The target is acyl-coenzyme A thioesterase THEM4, possibly only one domain of it.

Target sequence: MKTLNKDYQSTFLQSVFDVTVHLNGDVLEADVTFHAKHEGPPGHAHGGSIATVLDEMMGTLAWASGHKAVAGRLSVDYRQPVPLEVPHRVTCRIDERRGRKVFISADLLGPEGQVRAQSEGIFFDLGEDFHALREKAEAARQDTA
Starting binder, a 64-residue minibinder: SYDYELTDRYYKGDDLIVEIISRYKFKKNKVVFEAYAYIDGKKYYLKSEEVPAIEAFGSKFLFQ

In silico complex, binder last:
């Protein structure tokens, strides 16, 4: 497992969450610890904090794998409470590529392998459309100036 | 008719206790938001409104 270069990690993710990301092919693993600012139930991580980390990790894997993709669907199964200040591990994988869709799943694991949460996502690869849409938006702004 | 869908499923052991589906449509400065809960297979509307982006991600739908 190779640690991703800092350039692959979003500034948002690093500014909000305590995470370290590792990439190995179509598999991403991350070390994550939730702190008081991520609290939902007393002493445990908020479901929204969990979902955000999982979404960011799946999105990071998509981008690191060459897909300029945005999330269109996300599901999260909350299996066990996630205690604060306890190191956890995210494992994230590309399950399938079908046309512009990239199907990605992730697990949030406790320090002894407990399955805390599981997620699935459908990410939509924008590819050449992303650049074309950005260029059209830029041109439209300049025309109204 | 929505840009993003989030499904949250809360379990106790192997039993699905509640499923919440949230649907978002992003506009310039606001989010159009709808949410539904499924409990024992029955559908309940939780919320349908336009909200500022920050309020849409607040604690209104947070699990206790």
């Amino acid at each position: 497992m190779k640690t991703l270069n800092k350039d692959y990690q979003s500034t948002f993710l690093q500014s909000v969450f305590d995470v370290t990301v590792h990439l190995n092919g179509d598999v991403l693993e991350a070390d994550v610890t939730f702190h008081a600012k991520h609290e939902g139930p007393p002493g445990h991580a908020h479901g929204g904090s969990i979902a955000t980390v999982l979404d960011e990790m799946m999105g990071t894997l998509a981008w690191a794998s060459g897909h300029k993709a945005v999330a269109g669907r996300l599901s999260v199964d909350y299996r066990q409470p996630v205690p604060l200040e306890v190191p956890h591990r995210v494992t994230c994988r590309i399950d399938e590529r079908r046309g512009r869709k990239v199907f990605i799943s992730a697990d949030l694991l406790g320090p002894e392998g407990q399955v805390r949460a599981q997620s699935e996502g459908i990410f939509f690869d924008l590819g050449e459309d992303f650049h074309a849409l950005r260029e059209k938006a830029e041109a439209a702004r300049q025309d109204t100036a | 008719s929505y840009d993003y869908e989030l499904t949250d499923r809360y379990y106790k052991g192997d039993d699905l206790i509640v499923e919440i589906i949230s649907r978002y449509k992003f506009k310039k400065n606001k989010v159009v938001f709808e949410a539904y809960a499924y409990i024992d297979g029955k559908k309940y509307y939780l919320k349908s409104e336009e909200v500022p982006a920050i309020e849409a991600f607040g604690s209104k739908f947070l699990f206790q």

Every structure and binding effect described here, however plausible, is computed, not measured.

The first variant is T7S/R9Q, two mutations in the binder's first strand. It is predicted to diminish binding, so the starting binder remains the working design. There, the backbones of T7 and R9 hydrogen-bond to the target strand, T7 at L74 and V76, R9 at V76 and Y78. The T7 side chain lies against the target's S75, and that of R9 forms a salt bridge with D77. The variant gives no pose reliable enough to show what replaces this. Glutamine has no charge to offer D77, which may be part of the problem, but the two mutations are not separated.

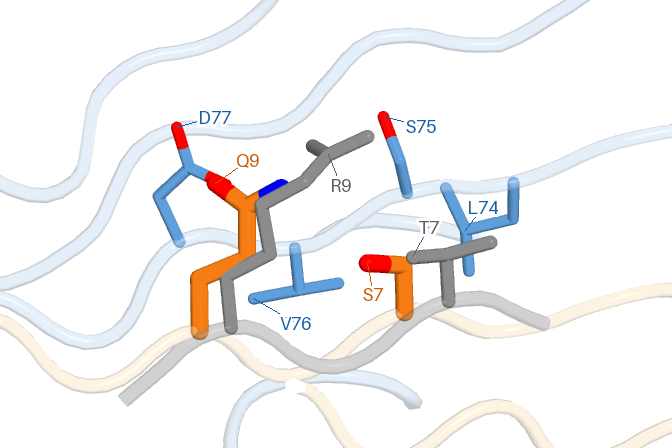
T7S/R9Q laid onto the earlier design's pose, with the old side chains gray, the new ones orange and the target's L74, S75, V76 and D77 blue. Throughout, dashed lines are the polar contacts of just the one model drawn; only those that persist from model to model count as bonds in the text.

Y4H/D8Y changes two other residues of the same binder strand. Binding is again predicted to diminish, and the working design stays. Before the change, Y4 lies over the target's A71, G72 and L74, while D8 touches Y78 and hydrogen-bonds to it. The new contacts cannot be read, because the model is unsure of the pose. D8Y gives up a charged, hydrogen-bonding group for a bulky ring, a plausible cost, though Y4H may contribute as well.

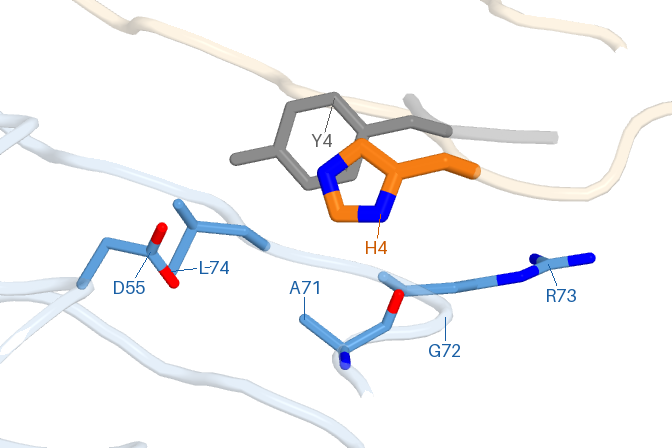
Y4H beside the target's D55, A71, G72, R73 and L74.

Y4H/E5Q/L6M alters three neighbors in the first strand. Predicted binding is about the same, and the working design is kept. H4 still covers the target's A71 and G72, loses L74, and its side chain gains a hydrogen bond to the backbone of G72. Q5 keeps the backbone hydrogen bonds to G72 and L74 but loses the salt bridge and side-chain contact that E5 makes with R73. M6 holds L74 and reaches V76. Gains and losses may roughly cancel, although the pose also shifts.

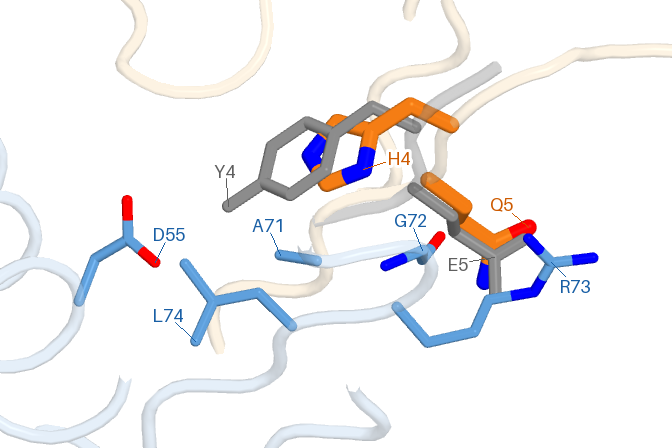
Y4H and E5Q beside the target's D55, A71, G72, R73 and L74.

R9Y/L62T pairs a first-strand mutation with one in the binder's C-terminal helix. The variant is predicted to diminish binding and is not carried forward. R9 has its salt bridge with the target's D77 to lose, whereas L62 has no steady contact with the target at this stage. The new pose is too uncertain to interpret. Tyrosine is aromatic but uncharged, so the likeliest loss is the charge pairing with D77; L62T is not ruled out.

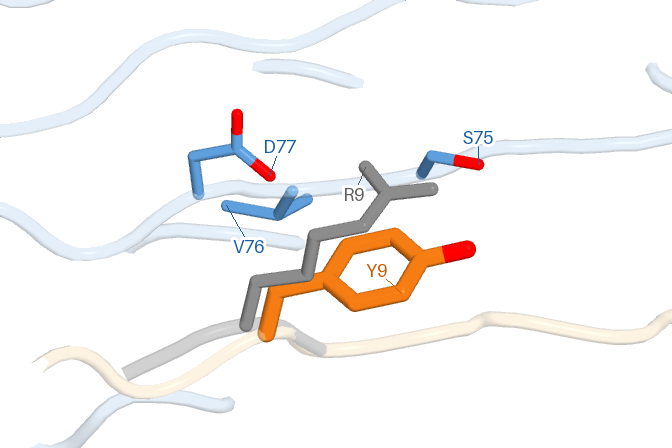
R9Y beside the target's S75, V76 and D77.

Y4T/R9Q/L62H combines two first-strand mutations with one in the helix. Here too, the prediction is diminished binding, and the working design does not change. Threonine is much smaller than the tyrosine that covers the target's A71, G72 and L74, and glutamine cannot replace the charge of R9 opposite D77. Either could weaken the interface, but with three mutations and no dependable pose, the cause stays open.

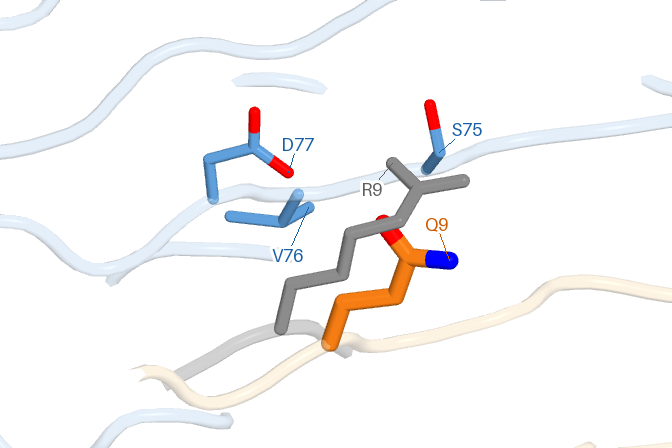
R9Q laid onto the earlier design's pose, beside the target's S75, V76 and D77.

D8S/K28P joins a first-strand mutation to one in a binder loop. This variant is predicted to boost binding and becomes the working design, so S8 and P28 are carried forward. S8 still touches the target's Y78 but no longer hydrogen-bonds to it. K28 has no steady target contact, while P28 rests against A140. That new contact between two nonpolar residues may help; the pose shifts too, and the mutations are not tested apart.

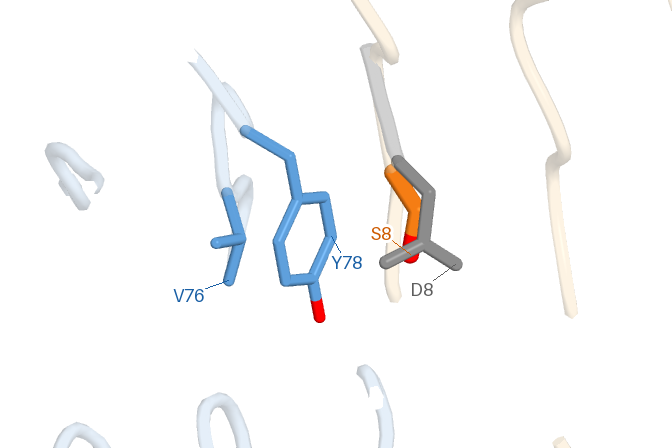
D8S beside the target's V76 and Y78.

Y4L/T7I/G58S makes two mutations in the first strand and one in the helix. Binding is predicted to diminish, leaving the working design as it was. L4 keeps the target's A71 and G72 but loses L74. I7 preserves the backbone hydrogen bonds to L74 and V76 and the contact with S75. At position 58, a slight contact with F12 disappears. The shifted pose also brings the binder's R9 close to the target's R73, and repulsion between these two positive charges is a reasonable suspect.

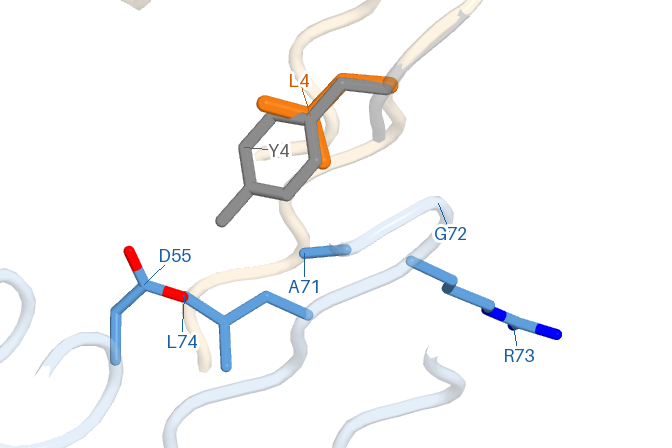
Y4L beside the target's D55, A71, G72, R73 and L74.

K60Y/Q64D changes the end of the helix and the binder's last residue. The predicted effect is to diminish binding, and neither mutation is kept. K60 forms a salt bridge with the target's D55, and Y60 has no steady contact in its place. Position 64 has none before or after. Losing the positive charge opposite D55 offers a simple explanation, although the pose moves and Q64D is present as well.

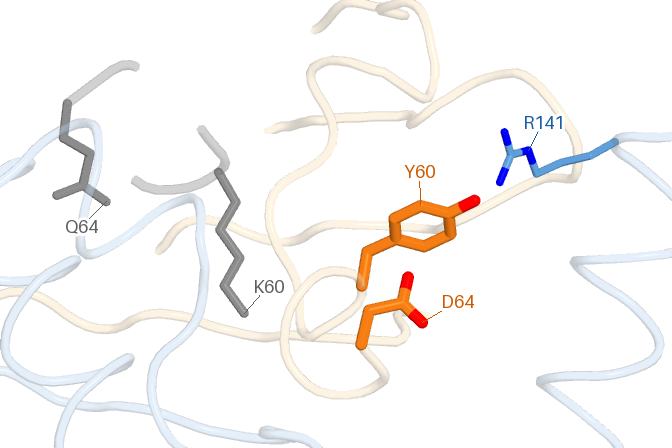
K60Y and Q64D, with the old binder laid onto the new pose, near the target's R141.

K27E is a single mutation in the binder's second strand, replacing a positive charge with a negative one. It is predicted to boost binding by a large margin, and E27 joins the working design. Neither K27 nor E27 steadily touches the target. The difference appears elsewhere: the pose shifts, L62 now lies against the target's Y78, R79 and Q80, and S8 leaves Y78. The new contacts of L62 fit the gain, but they do not explain how a change at position 27 brings them about.

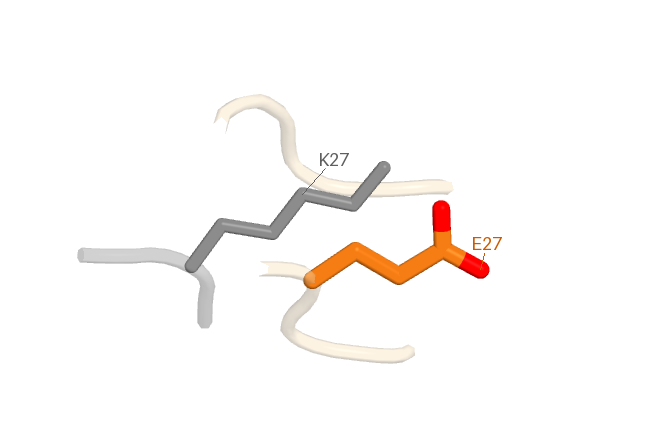
K27E, with no target residue close enough to be drawn.

T7I/S48E/P52A puts one mutation in the first strand and two in the helix. The variant is predicted to diminish binding and is set aside. I7 keeps the contacts of T7 with the target's L74, S75 and V76, and positions 48 and 52 have no steady contact in either version. What goes missing is a hydrogen bond between the binder's Y2 and the target's R73. That loss may matter, but it cannot be traced to any one of the three mutations.

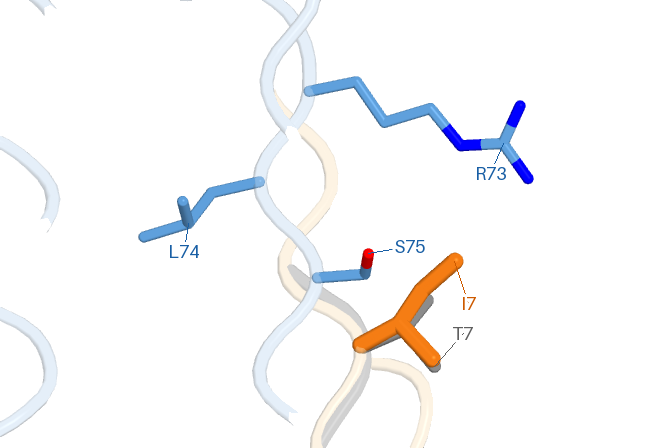
T7I beside the target's R73, L74 and S75.

T7I now stands alone. By itself it is predicted to diminish binding greatly, and T7 remains in the working design. The local contacts survive once more: backbone hydrogen bonds to the target's L74 and V76, and the side chain against S75. Yet the pose shifts, and L62 loses Y78, R79 and Q80, while Y4 gains only R73. Isoleucine is bulkier than threonine and lacks its hydroxyl, so it may suit the place beside polar S75 less well.

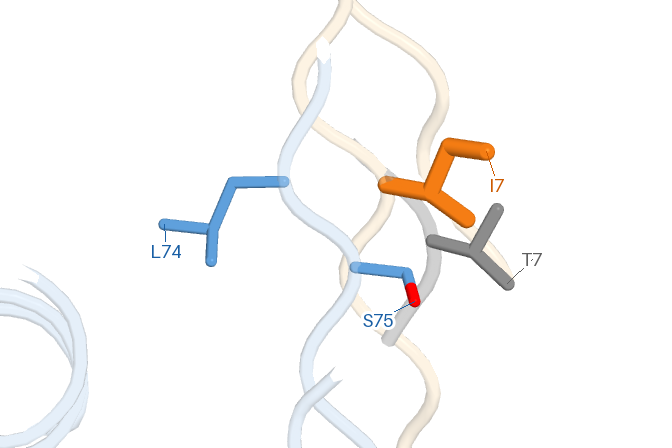
T7I beside the target's L74 and S75.

Y4R/E5R/R9E rearranges charge along the first strand. Binding is predicted to diminish greatly, and the working design stands. In it, Y4 covers the target's A71, G72 and L74, E5 pairs through its backbone with G72 and L74, and R9 forms its salt bridge with D77. The variant has no trustworthy pose. E9 would set a negative charge against negative D77, and R5 a positive one near R73, so repulsion is the likely trouble.

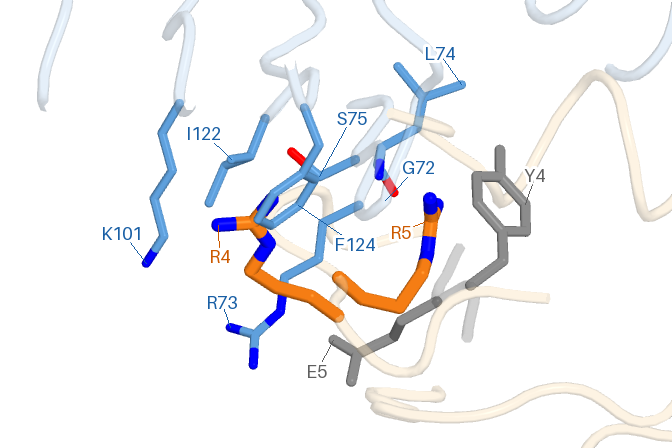
Y4R and E5R laid onto the earlier design's pose, near the target's G72, R73, L74, S75, K101, I122 and F124.

Y11F/E27D/F63K touches the first strand, the second strand and the helix. It is predicted to diminish binding, so all three original residues stay. F11 retains everything Y11 has: contact with the target's D77 and R79, and a backbone hydrogen bond with Y78. Position 27 still has no steady contact. F63, however, lies against P41, H44 and P81, and K63 keeps only a slight touch on P81. Trading an aromatic ring for a charged chain in this spot probably costs something, though the other two mutations may contribute.

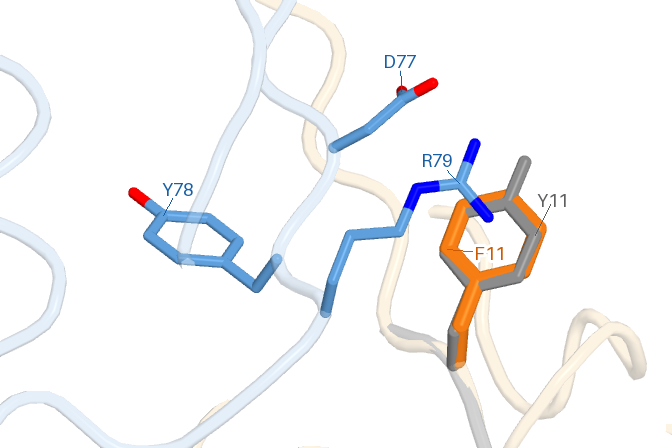
Y11F beside the target's D77, Y78 and R79.

I54V is a lone mutation in the helix that trims a nonpolar side chain slightly. Even so, it is predicted to diminish binding greatly, and I54 is retained. Position 54 makes no steady target contact with either residue. The pose shifts, L62 loses the target's Y78, R79 and Q80, and S8 returns to Y78. The lost L62 contacts agree with the weaker prediction, but why so small a trim would move the helix is not evident.

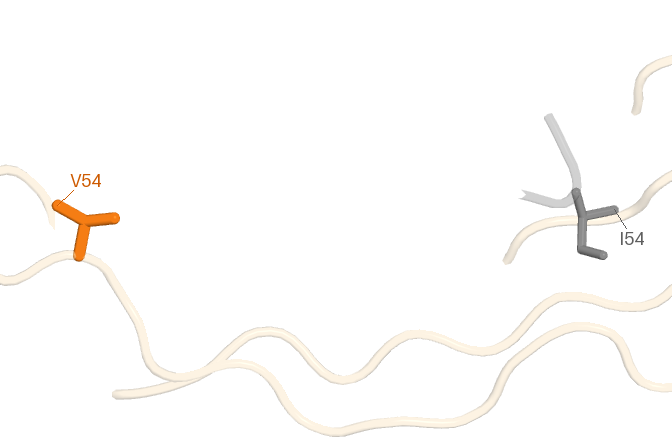
I54V, with the old binder laid onto the new pose and no target residue close enough to be drawn.

P52A, also alone, lies near the start of the same helix. The computed effect is another large loss: it is predicted to diminish binding greatly, and P52 stays. Neither residue has a steady target contact, and no other contact is seen to change, so the interface offers no explanation. Alanine is more flexible than proline, which might matter within the binder itself, but that is only a guess.

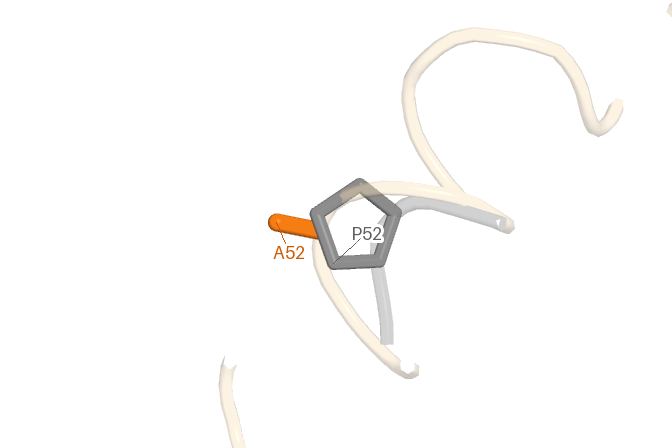
P52A, with the old binder laid onto the new pose and no target residue close enough to be drawn.

I17K/S48E/F57Y changes one residue in the second strand and two in the helix. Together they are predicted to boost binding, and all three enter the working design. None of the positions steadily touches the target before or after, and no contact elsewhere is seen to change. All three new side chains are more polar, which may suit exposed positions, but the contacts do not account for the gain or show which mutation matters.

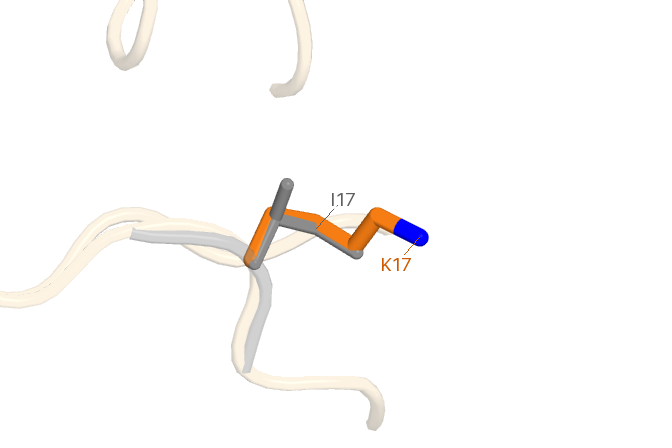
I17K, with no target residue close enough to be drawn.

This last variant is the overall best, predicted to bind far better than the starting binder. It carries D8S, I17K, K27E, K28P, S48E and F57Y.

Final binder: SYDYELTSRYYKGDDLKVEIISRYKFEPNKVVFEAYAYIDGKKYYLKEEEVPAIEAYGSKFLFQ

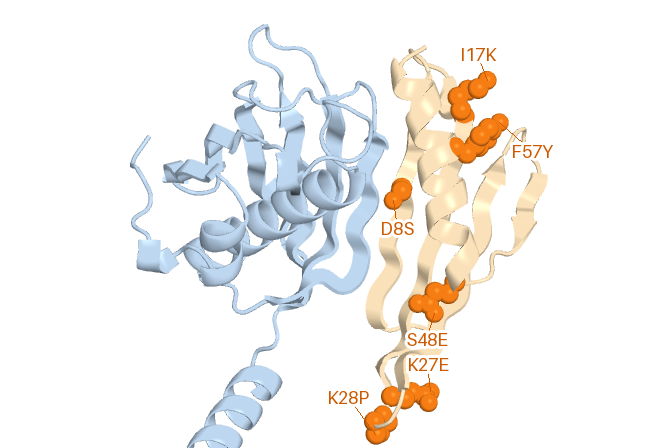
The whole final complex, with the target pale blue, the binder pale orange and the side chains that differ from the start shown as orange spheres.

For this target, the predictions favor a binder strand whose backbone pairs with the target's G72 to Y78, with side chains matched to each neighbor. Position 4 keeps a tyrosine over A71, G72 and L74; histidine is neutral in one combination and worse in another, while threonine, leucine and arginine appear only in losing ones. Position 7 favors threonine beside S75, and isoleucine is the clearest thing to avoid there, since it does badly alone. Position 9 favors a positive charge facing D77: glutamine, tyrosine and glutamate all accompany losses, though never alone. In the helix, L62 offers a nonpolar side chain to Y78, R79, Q80 and P81, and F63 an aromatic one to P41, H44 and P81; lysine at 63 looks unsuitable, with the doubt that it came in company. Residues away from the target count too. Glutamate at 27 is strongly favored over lysine, and P52 and I54 are best left alone, since a small change at either is predicted to be costly even where the contacts do not say why.